A binder for this site on the small peptidoglycan-associated lipoprotein from Mesobacillus faces a mixed chemical problem: it must cover exposed tyrosine and isoleucine side chains on a largely helical surface while accommodating the lysines and acidic residues around them. The complexes are computed, and every effect on binding is judged from those models, with nothing measured.

Target sequence: MELNEDIKQIVFFSDDENYKQEASYYDAIIELKKEYPAEFENIVVISAANANKYYDLFKVNKFPAILIVHQEQVLANVNGIVSKDQIIEPLSAVLNND

Starting binder, a 93-residue minibinder: SEEEEEEEELLKPISVEEIEEDIDDAEEWYQEFEKKVGNNPKKKAILPRLEALINRLKRLRSQVKKGVFITKKEARDVASEFYHLLLKNPRQN

This is the structural model for those sequences.
Amino acid sequence: MELNEDIKQIVFFSDDENYKQEASYYDAIIELKKEYPAEFENIVVISAANANKYYDLFKVNKFPAILIVHQEQVLANVNGIVSKDQIIEPLSAVLNND
Amino acid sequence: SEEEEEEEELLKPISVEEIEEDIDDAEEWYQEFEKKVGNNPKKKAILPRLEALINRLKRLRSQVKKGVFITKKEARDVASEFYHLLLKNPRQN
Repeated sequence: MELNEDIKQIVFFSDDENYKQEASYYDAIIELKKEYPAEFENIVVISAANANKYYDLFKVNKFPAILIVHQEQVLANVNGIVSKDQIIEPLSAVLNND
Repeated sequence: SEEEEEEEELLKPISVEEIEEDIDDAEEWYQEFEKKVGNNPKKKAILPRLEALINRLKRLRSQVKKGVFITKKEARDVASEFYHLLLKNPRQN
């Protein structure tokens, strides 16, 4: 896995077996890409089955999850089954902070 | 609660305008994926499956135009399958 340290990197931890339960995350990604195309064009997607390999770096233990990472620092972390707006609001706040 | 209101909204019928927006969004993601995969044969093999899911959305649109009751959840489930398939396949060169 290779992260671009020059940008705020979007990392999505997807639970492949329960993708219908992730619809709020897809809805948020679709909407946010319209305002932040470069960041979402470079989205990194990690299967929840492989997430333990990244625990020391990201501290993610509840899925699905979407993070914003910059220079190995987690700037936003939304996890679990939540609404679209509960994803968009914190991610937008970080992405607007240029 | 906002979660209860969202679930109740998903049981309501989808409008033609809403499903056309879903189709437009999916086609945009499809075209970007197609551009990025280039000649990679493993990734190119995903394209027919993605196209089939867009066609399923278009069939739902046709049913809505004929007055068939189609819920927002039904369209969302097809879209979710589309984005799950697309996103789990790496797009880097």

The binder meets the target mainly through its second and fourth helices. Each variant is made from the current lead, initially the starting binder, and compared with it. All swaps are in the binder.

The Glu32 to Ile variant is predicted to engage the target less strongly than the current lead. Glu32, in helix 2, forms a salt bridge with target Lys33, whereas isoleucine rests against target Glu41. Binder Glu28 takes over the lysine and helix 4 gains contacts, but these apparently do not compensate for placing a nonpolar group among charges.

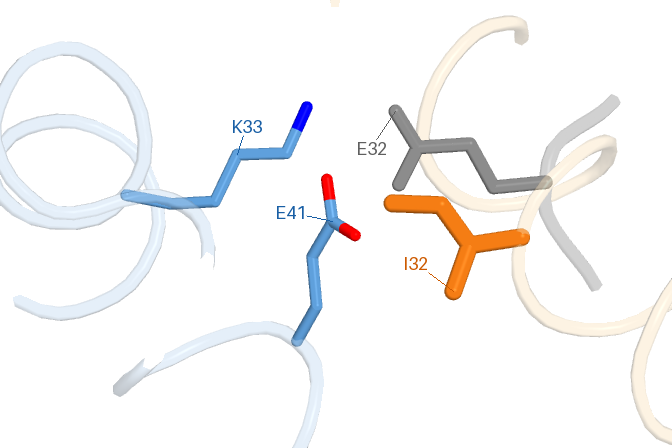
Glu32 to Ile beside target Lys33 and Glu41, with the old side chain gray, the new one orange and target residues blue. These views use one predicted model apiece and draw its polar contacts as dashes; a bond that most other predictions lack is treated as absent in the text.

Consider Ser15 to Thr, Trp29 to Phe and Tyr83 to Phe together. Predicted affinity falls sharply. Loop position 15 has no stable contact either way. In helix 2, the smaller ring at 29 shifts from target Ile29 to Ile30 while staying on Lys33. In helix 4, Phe83 still covers target Tyr26 and Ile30. The salt bridge from binder Glu21 to target Lys34 disappears. Trimming both aromatics may loosen the packing, but no single swap can be blamed.

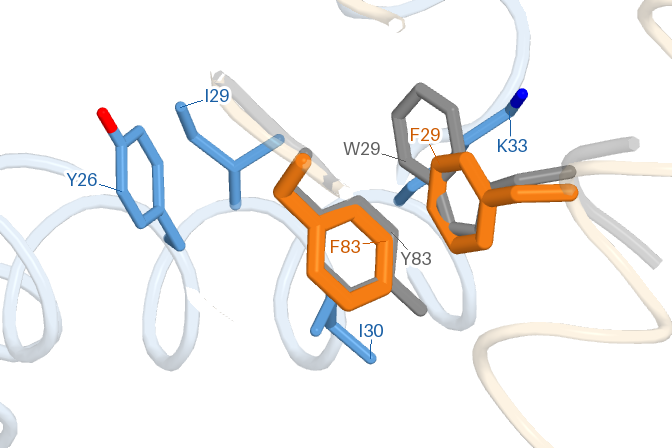
Trp29 to Phe and Tyr83 to Phe, with target Tyr26, Ile29, Ile30 and Lys33.

When Glu32 to Pro, Lys36 to Leu and Arg76 to Asn are introduced, modelled binding declines steeply, and the binder has no reliable placement. The original residues form salt bridges with target Lys33, Glu41 and Asp27, respectively, and Arg76, in helix 4, also hydrogen-bonds to target Ser24. All these charges are removed, and proline may additionally distort helix 2.

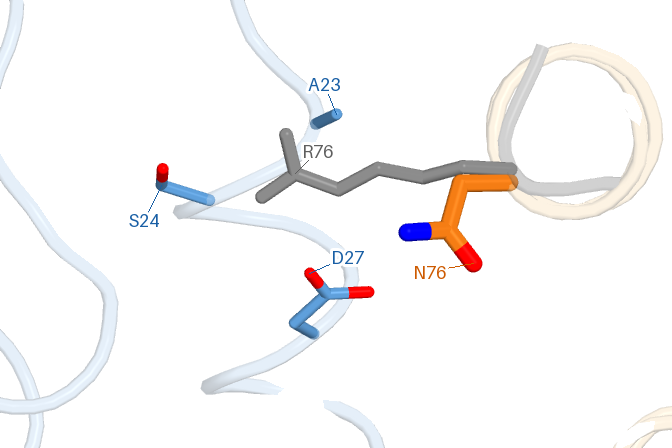
Arg76 to Asn, overlaid on the earlier design's pose, with target Ala23, Ser24 and Asp27.

One would expect the variant combining Glu3 to Ser, Glu32 to Lys and Leu87 to Val to bind far more weakly than the current lead. It yields no trustworthy complex. Glu3, in helix 1, only grazes the target, so the other swaps are likelier causes. Lys32 puts a positive charge where target Lys33 had an acidic partner, and valine shortens a helix 4 side chain that lay against target Tyr26.

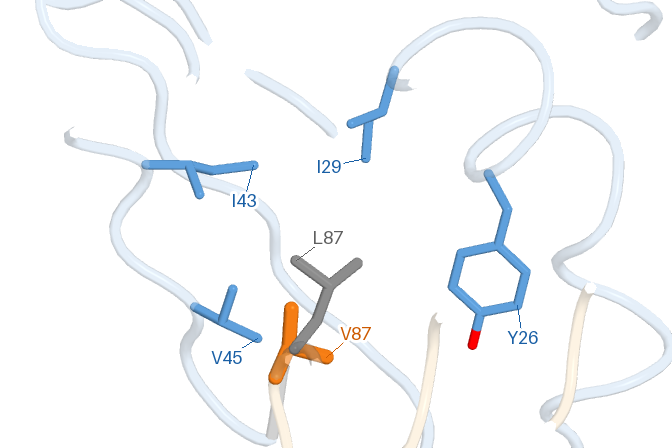
Leu87 to Val, overlaid on the earlier design's pose, with target Tyr26, Ile29, Ile43 and Val45.

The variant with Trp29 to Gln, Arg76 to Lys and Ser80 to Trp engages the target much less strongly in the prediction, and its position is uncertain. Glutamine removes the ring that covered target Ile29 and Lys33, while lysine keeps the charge of Arg76 but alters its hydrogen-bonding geometry. Ser80, in helix 4, sits against target Tyr26, where tryptophan may not fit. These effects cannot be separated.

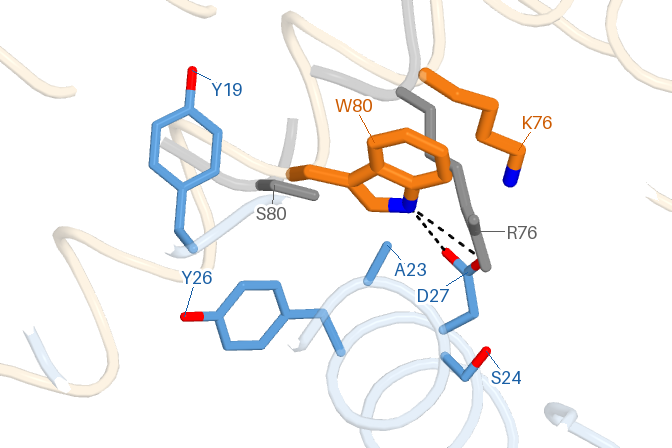
Ser80 to Trp and Arg76 to Lys, with target Tyr19, Ala23, Ser24, Tyr26 and Asp27.

Consider Tyr83 to Trp. Predicted affinity is raised, and this variant becomes the current lead. Both rings contact target Tyr26 and Ile30, but the larger indole probably covers this nonpolar patch more fully. Binder Ser80 now also reaches target Tyr19. The gain comes even though binder Glu21 loses its salt bridge to target Lys34 and binder His84 its hydrogen bond to target Tyr26.

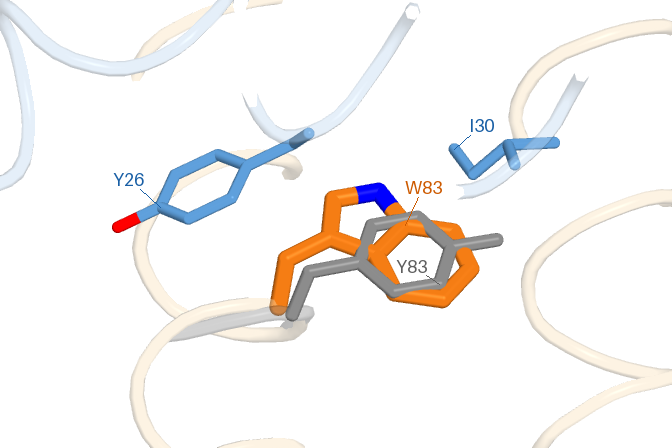
Tyr83 to Trp against target Tyr26 and Ile30.

When Leu86 to Gly is introduced, predicted binding declines sharply. Neither residue at this helix 4 position has a persistent target contact, although binder Trp29 loses touch with target Ile29. Glycine could loosen the helix or its packing within the binder, but the contacts do little to explain so large a drop.

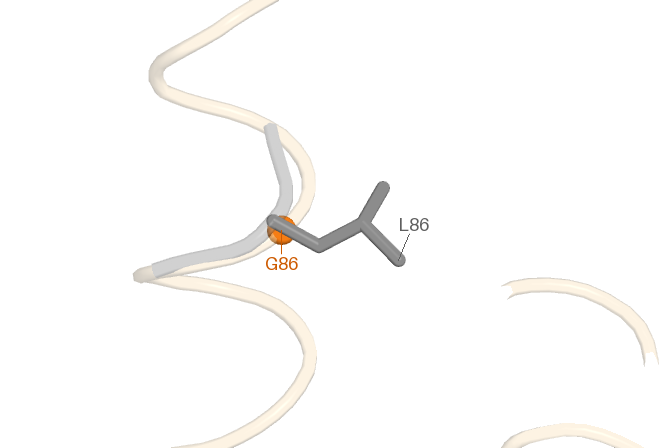
Leu86 to Gly, with no target residue near enough to draw.

One would expect the His84 to Trp variant to bind more weakly than the current lead. His84, in helix 4, hydrogen-bonds to target Asp16 and lies against both Asp16 and Tyr19. Tryptophan keeps the hydrogen bond and the tyrosine contact but no longer packs against the aspartate, and binder Arg91 comes close to the like-charged target Lys33. The rigid indole may fit this polar edge less well.

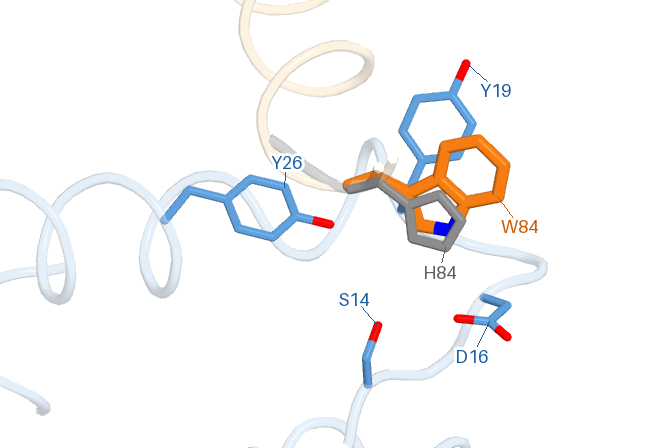
His84 to Trp among target Ser14, Asp16, Tyr19 and Tyr26.

The Arg56 to Lys variant is predicted to engage the target about as strongly as the current lead, which is retained. The swap conserves charge at a helix 3 position that makes no lasting contact with the target.

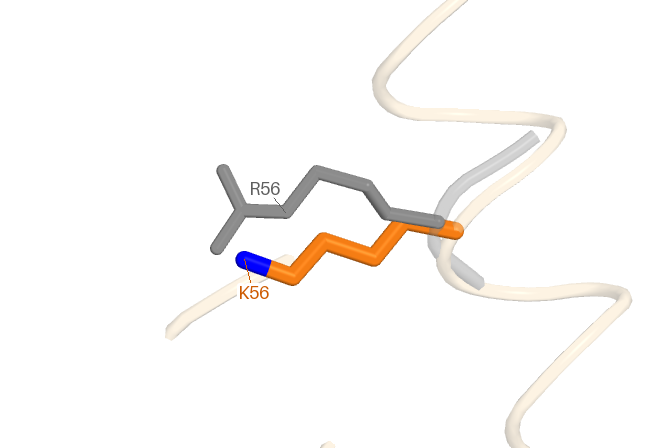
Arg56 to Lys, with no target residue within drawing range.

Consider Glu2 to Leu, Pro90 to Gln and Arg91 to Asn together. Modelled affinity is raised, and all three swaps pass into the current lead. Position 2, in helix 1, loses a marginal contact with target Gln86, and position 90, at the end of helix 4, has no stable partner before or after. In the following loop, Arg91 hydrogen-bonds to the backbone of target Phe40 and Glu41, whereas Asn91 only brushes target Ile43, Val44 and Val45. Binder Lys36 also loses its salt bridge to target Glu41. The contacts do not explain the gain, and no swap can be credited individually.

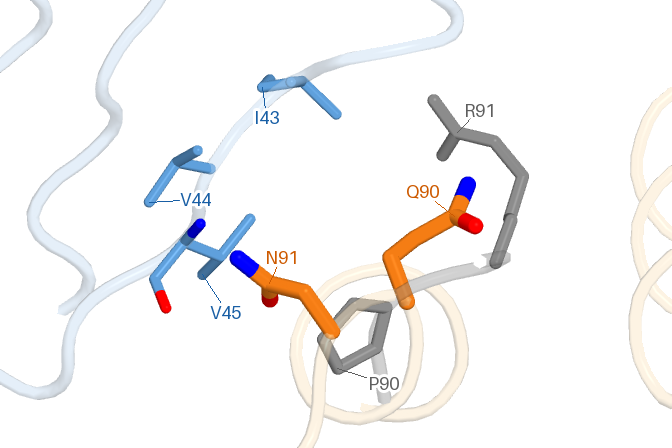
Arg91 to Asn and Pro90 to Gln, with the old binder overlaid on the new pose, near target Ile43, Val44 and Val45.

When Ser80 to Val, Glu81 to Ile and His84 to Arg are introduced along helix 4, predicted binding holds steady, and the current lead stands. Val80 adds target Ala23 to its contacts with Tyr19 and Tyr26, but Ile81 largely gives up the Tyr19 contact that glutamate made. Arg84 stays against target Asp16 and Tyr19 and hydrogen-bonds to the Asp16 backbone. Elsewhere, binder Asp25 and Leu87 gain contacts while Arg76 and Asp77 lose theirs, so the changes may cancel.

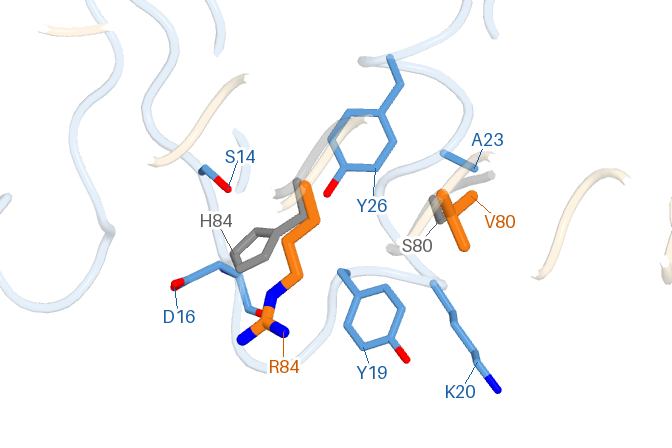
His84 to Arg and Ser80 to Val, with target Asp16, Tyr19, Ala23 and Tyr26.

One would expect the Leu2 to Val variant to bind about as tightly as the current lead. Neither side chain settles against the target. A salt bridge appears between binder Asp25 and target Lys34 without evident benefit, and the swap is not kept.

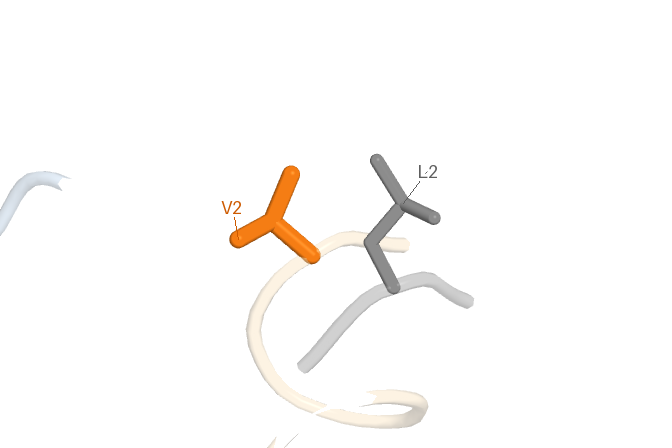
Leu2 to Val, with no target residue close enough to show.

The Tyr30 to Phe variant likewise engages the target about as strongly as the current lead in the model, and is set aside. The deleted hydroxyl belongs to a helix 2 residue with no regular target partner. Binder Asp25 again pairs with target Lys34.

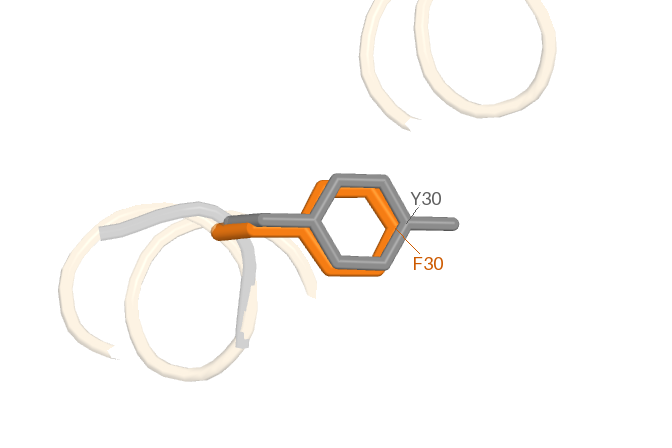
Tyr30 to Phe, with no target residue near enough to draw.

Consider Trp29 to Phe, Arg76 to Gln and Asn93 to Gln together. Predicted affinity is essentially unchanged, so the current lead remains. Phe29 again trades target Ile29 for Ile30 while keeping Lys33. Arg76 by now only packs against target Ala23, which glutamine also does. Terminal Gln93 turns a slight touch on target Met1 into firmer contact and forms a backbone hydrogen bond with target Val45. Phenylalanine at 29 thus appears tolerable in this setting, with Trp83 present.

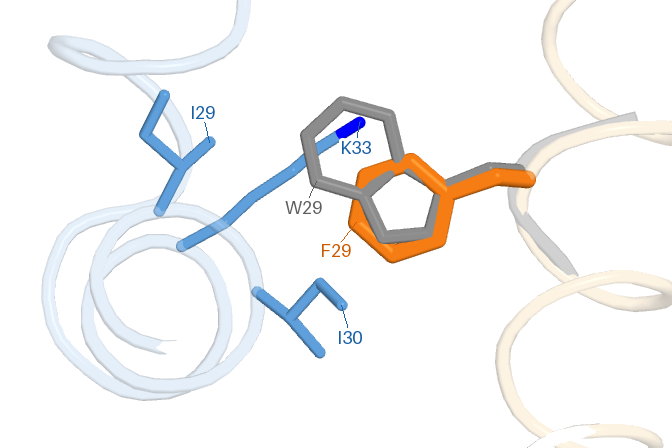
Trp29 to Phe, with target Ile29, Ile30 and Lys33.

When Asn93 to Gln is introduced alone, modelled binding holds steady, and the swap is not adopted. Gln93 now has no consistent target contact, suggesting that the tail is mobile and its contacts in the preceding variant are not dependable.

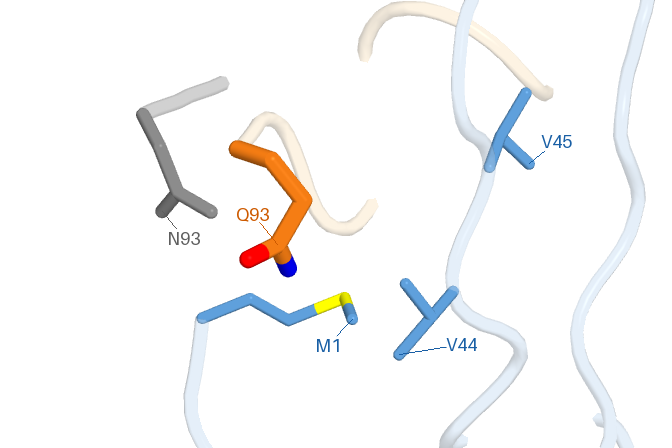
Asn93 to Gln near target Met1, Val44 and Val45.

One would expect Leu86 to Gly, made in the present background, to leave binding about as tight as in the current lead, which is kept. Position 86 still lies off the interface. Binder Trp29 loses target Ile29 and Lys33, and Ser80 loses target Tyr19. In exchange, binder Leu87 reaches target Ile29, while Asp25 and Lys36 form salt bridges with target Lys34 and Glu41. The earlier penalty for this swap therefore seems to depend on the surrounding sequence or pose.

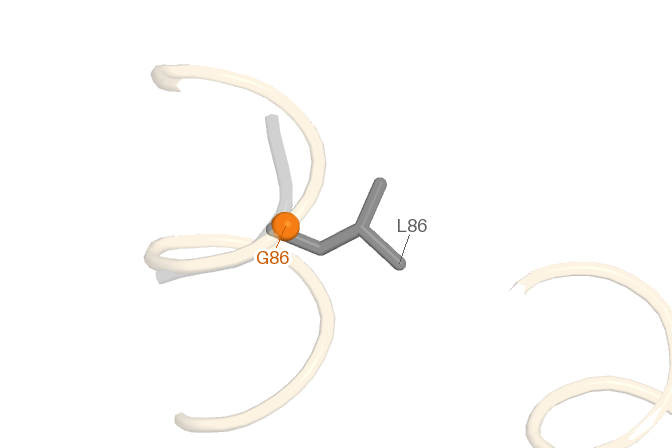
Leu86 to Gly, with no target residue within drawing range.

The variant with Asp25 to Glu, Glu81 to Phe and Leu87 to Ala is predicted to engage the target far less strongly, and no dependable pose emerges. The swaps lengthen a helix 2 side chain lying on target Ile30, put a bulky ring by target Tyr19, and remove most of the side chain touching target Tyr26. Both variants that shorten Leu87 lose their pose, which suggests that its bulk matters, though each carries other swaps.

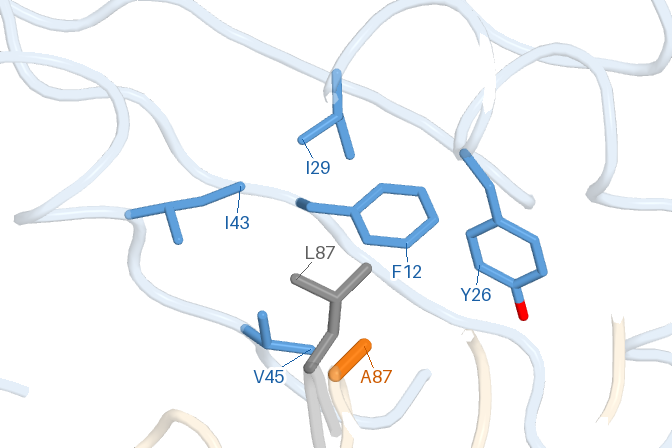
Leu87 to Ala, with target Phe12, Tyr26, Ile29, Ile43 and Val45.

The best design overall carries Glu2 to Leu, Tyr83 to Trp, Pro90 to Gln and Arg91 to Asn. It is predicted to bind better than the starting binder, with a confidently modelled interface.

Final sequence: SLEEEEEEELLKPISVEEIEEDIDDAEEWYQEFEKKVGNNPKKKAILPRLEALINRLKRLRSQVKKGVFITKKEARDVASEFWHLLLKNQNQN

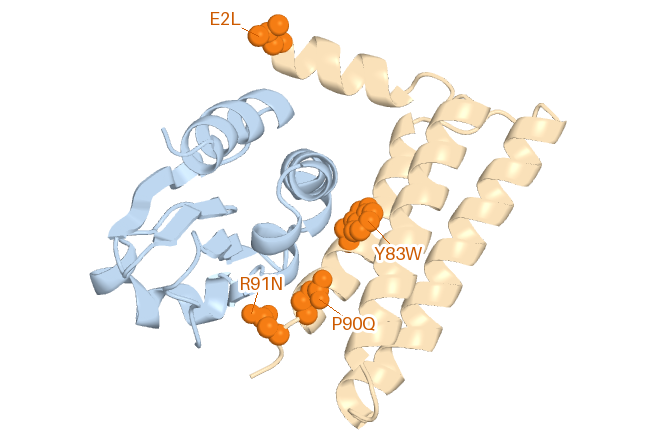
The final complex, with the target pale blue, the binder pale orange and side chains that differ from the start as orange spheres.

The predictions favor a binder that covers target Tyr26 and Ile30 with a large aromatic at position 83, where tryptophan gives the only gain traced to a single swap. Around it they favor an aromatic at 29 against target Lys33 and the neighboring isoleucines, a compact serine or valine at 80, and probably a full-length leucine at 87. At the polar margins, they favor glutamate at 32 opposite target Lys33 and histidine, or possibly arginine, at 84 beside target Asp16 and Tyr19. Binder Asp25, Lys36, Arg76, Asp77 and Glu81 complete the rim, although a charge at 76 appears dispensable in the final background.

The models argue against isoleucine at 32 and tryptophan at 84, and show that glycine at 86 can be costly. On the weaker evidence of combined swaps, they also discourage proline or lysine at 32, glutamine at 29, bulky rings at 80 or 81, and shorter side chains at 87. Conservative swaps away from the interface, and an added salt bridge to target Lys34, bring no clear predicted gain.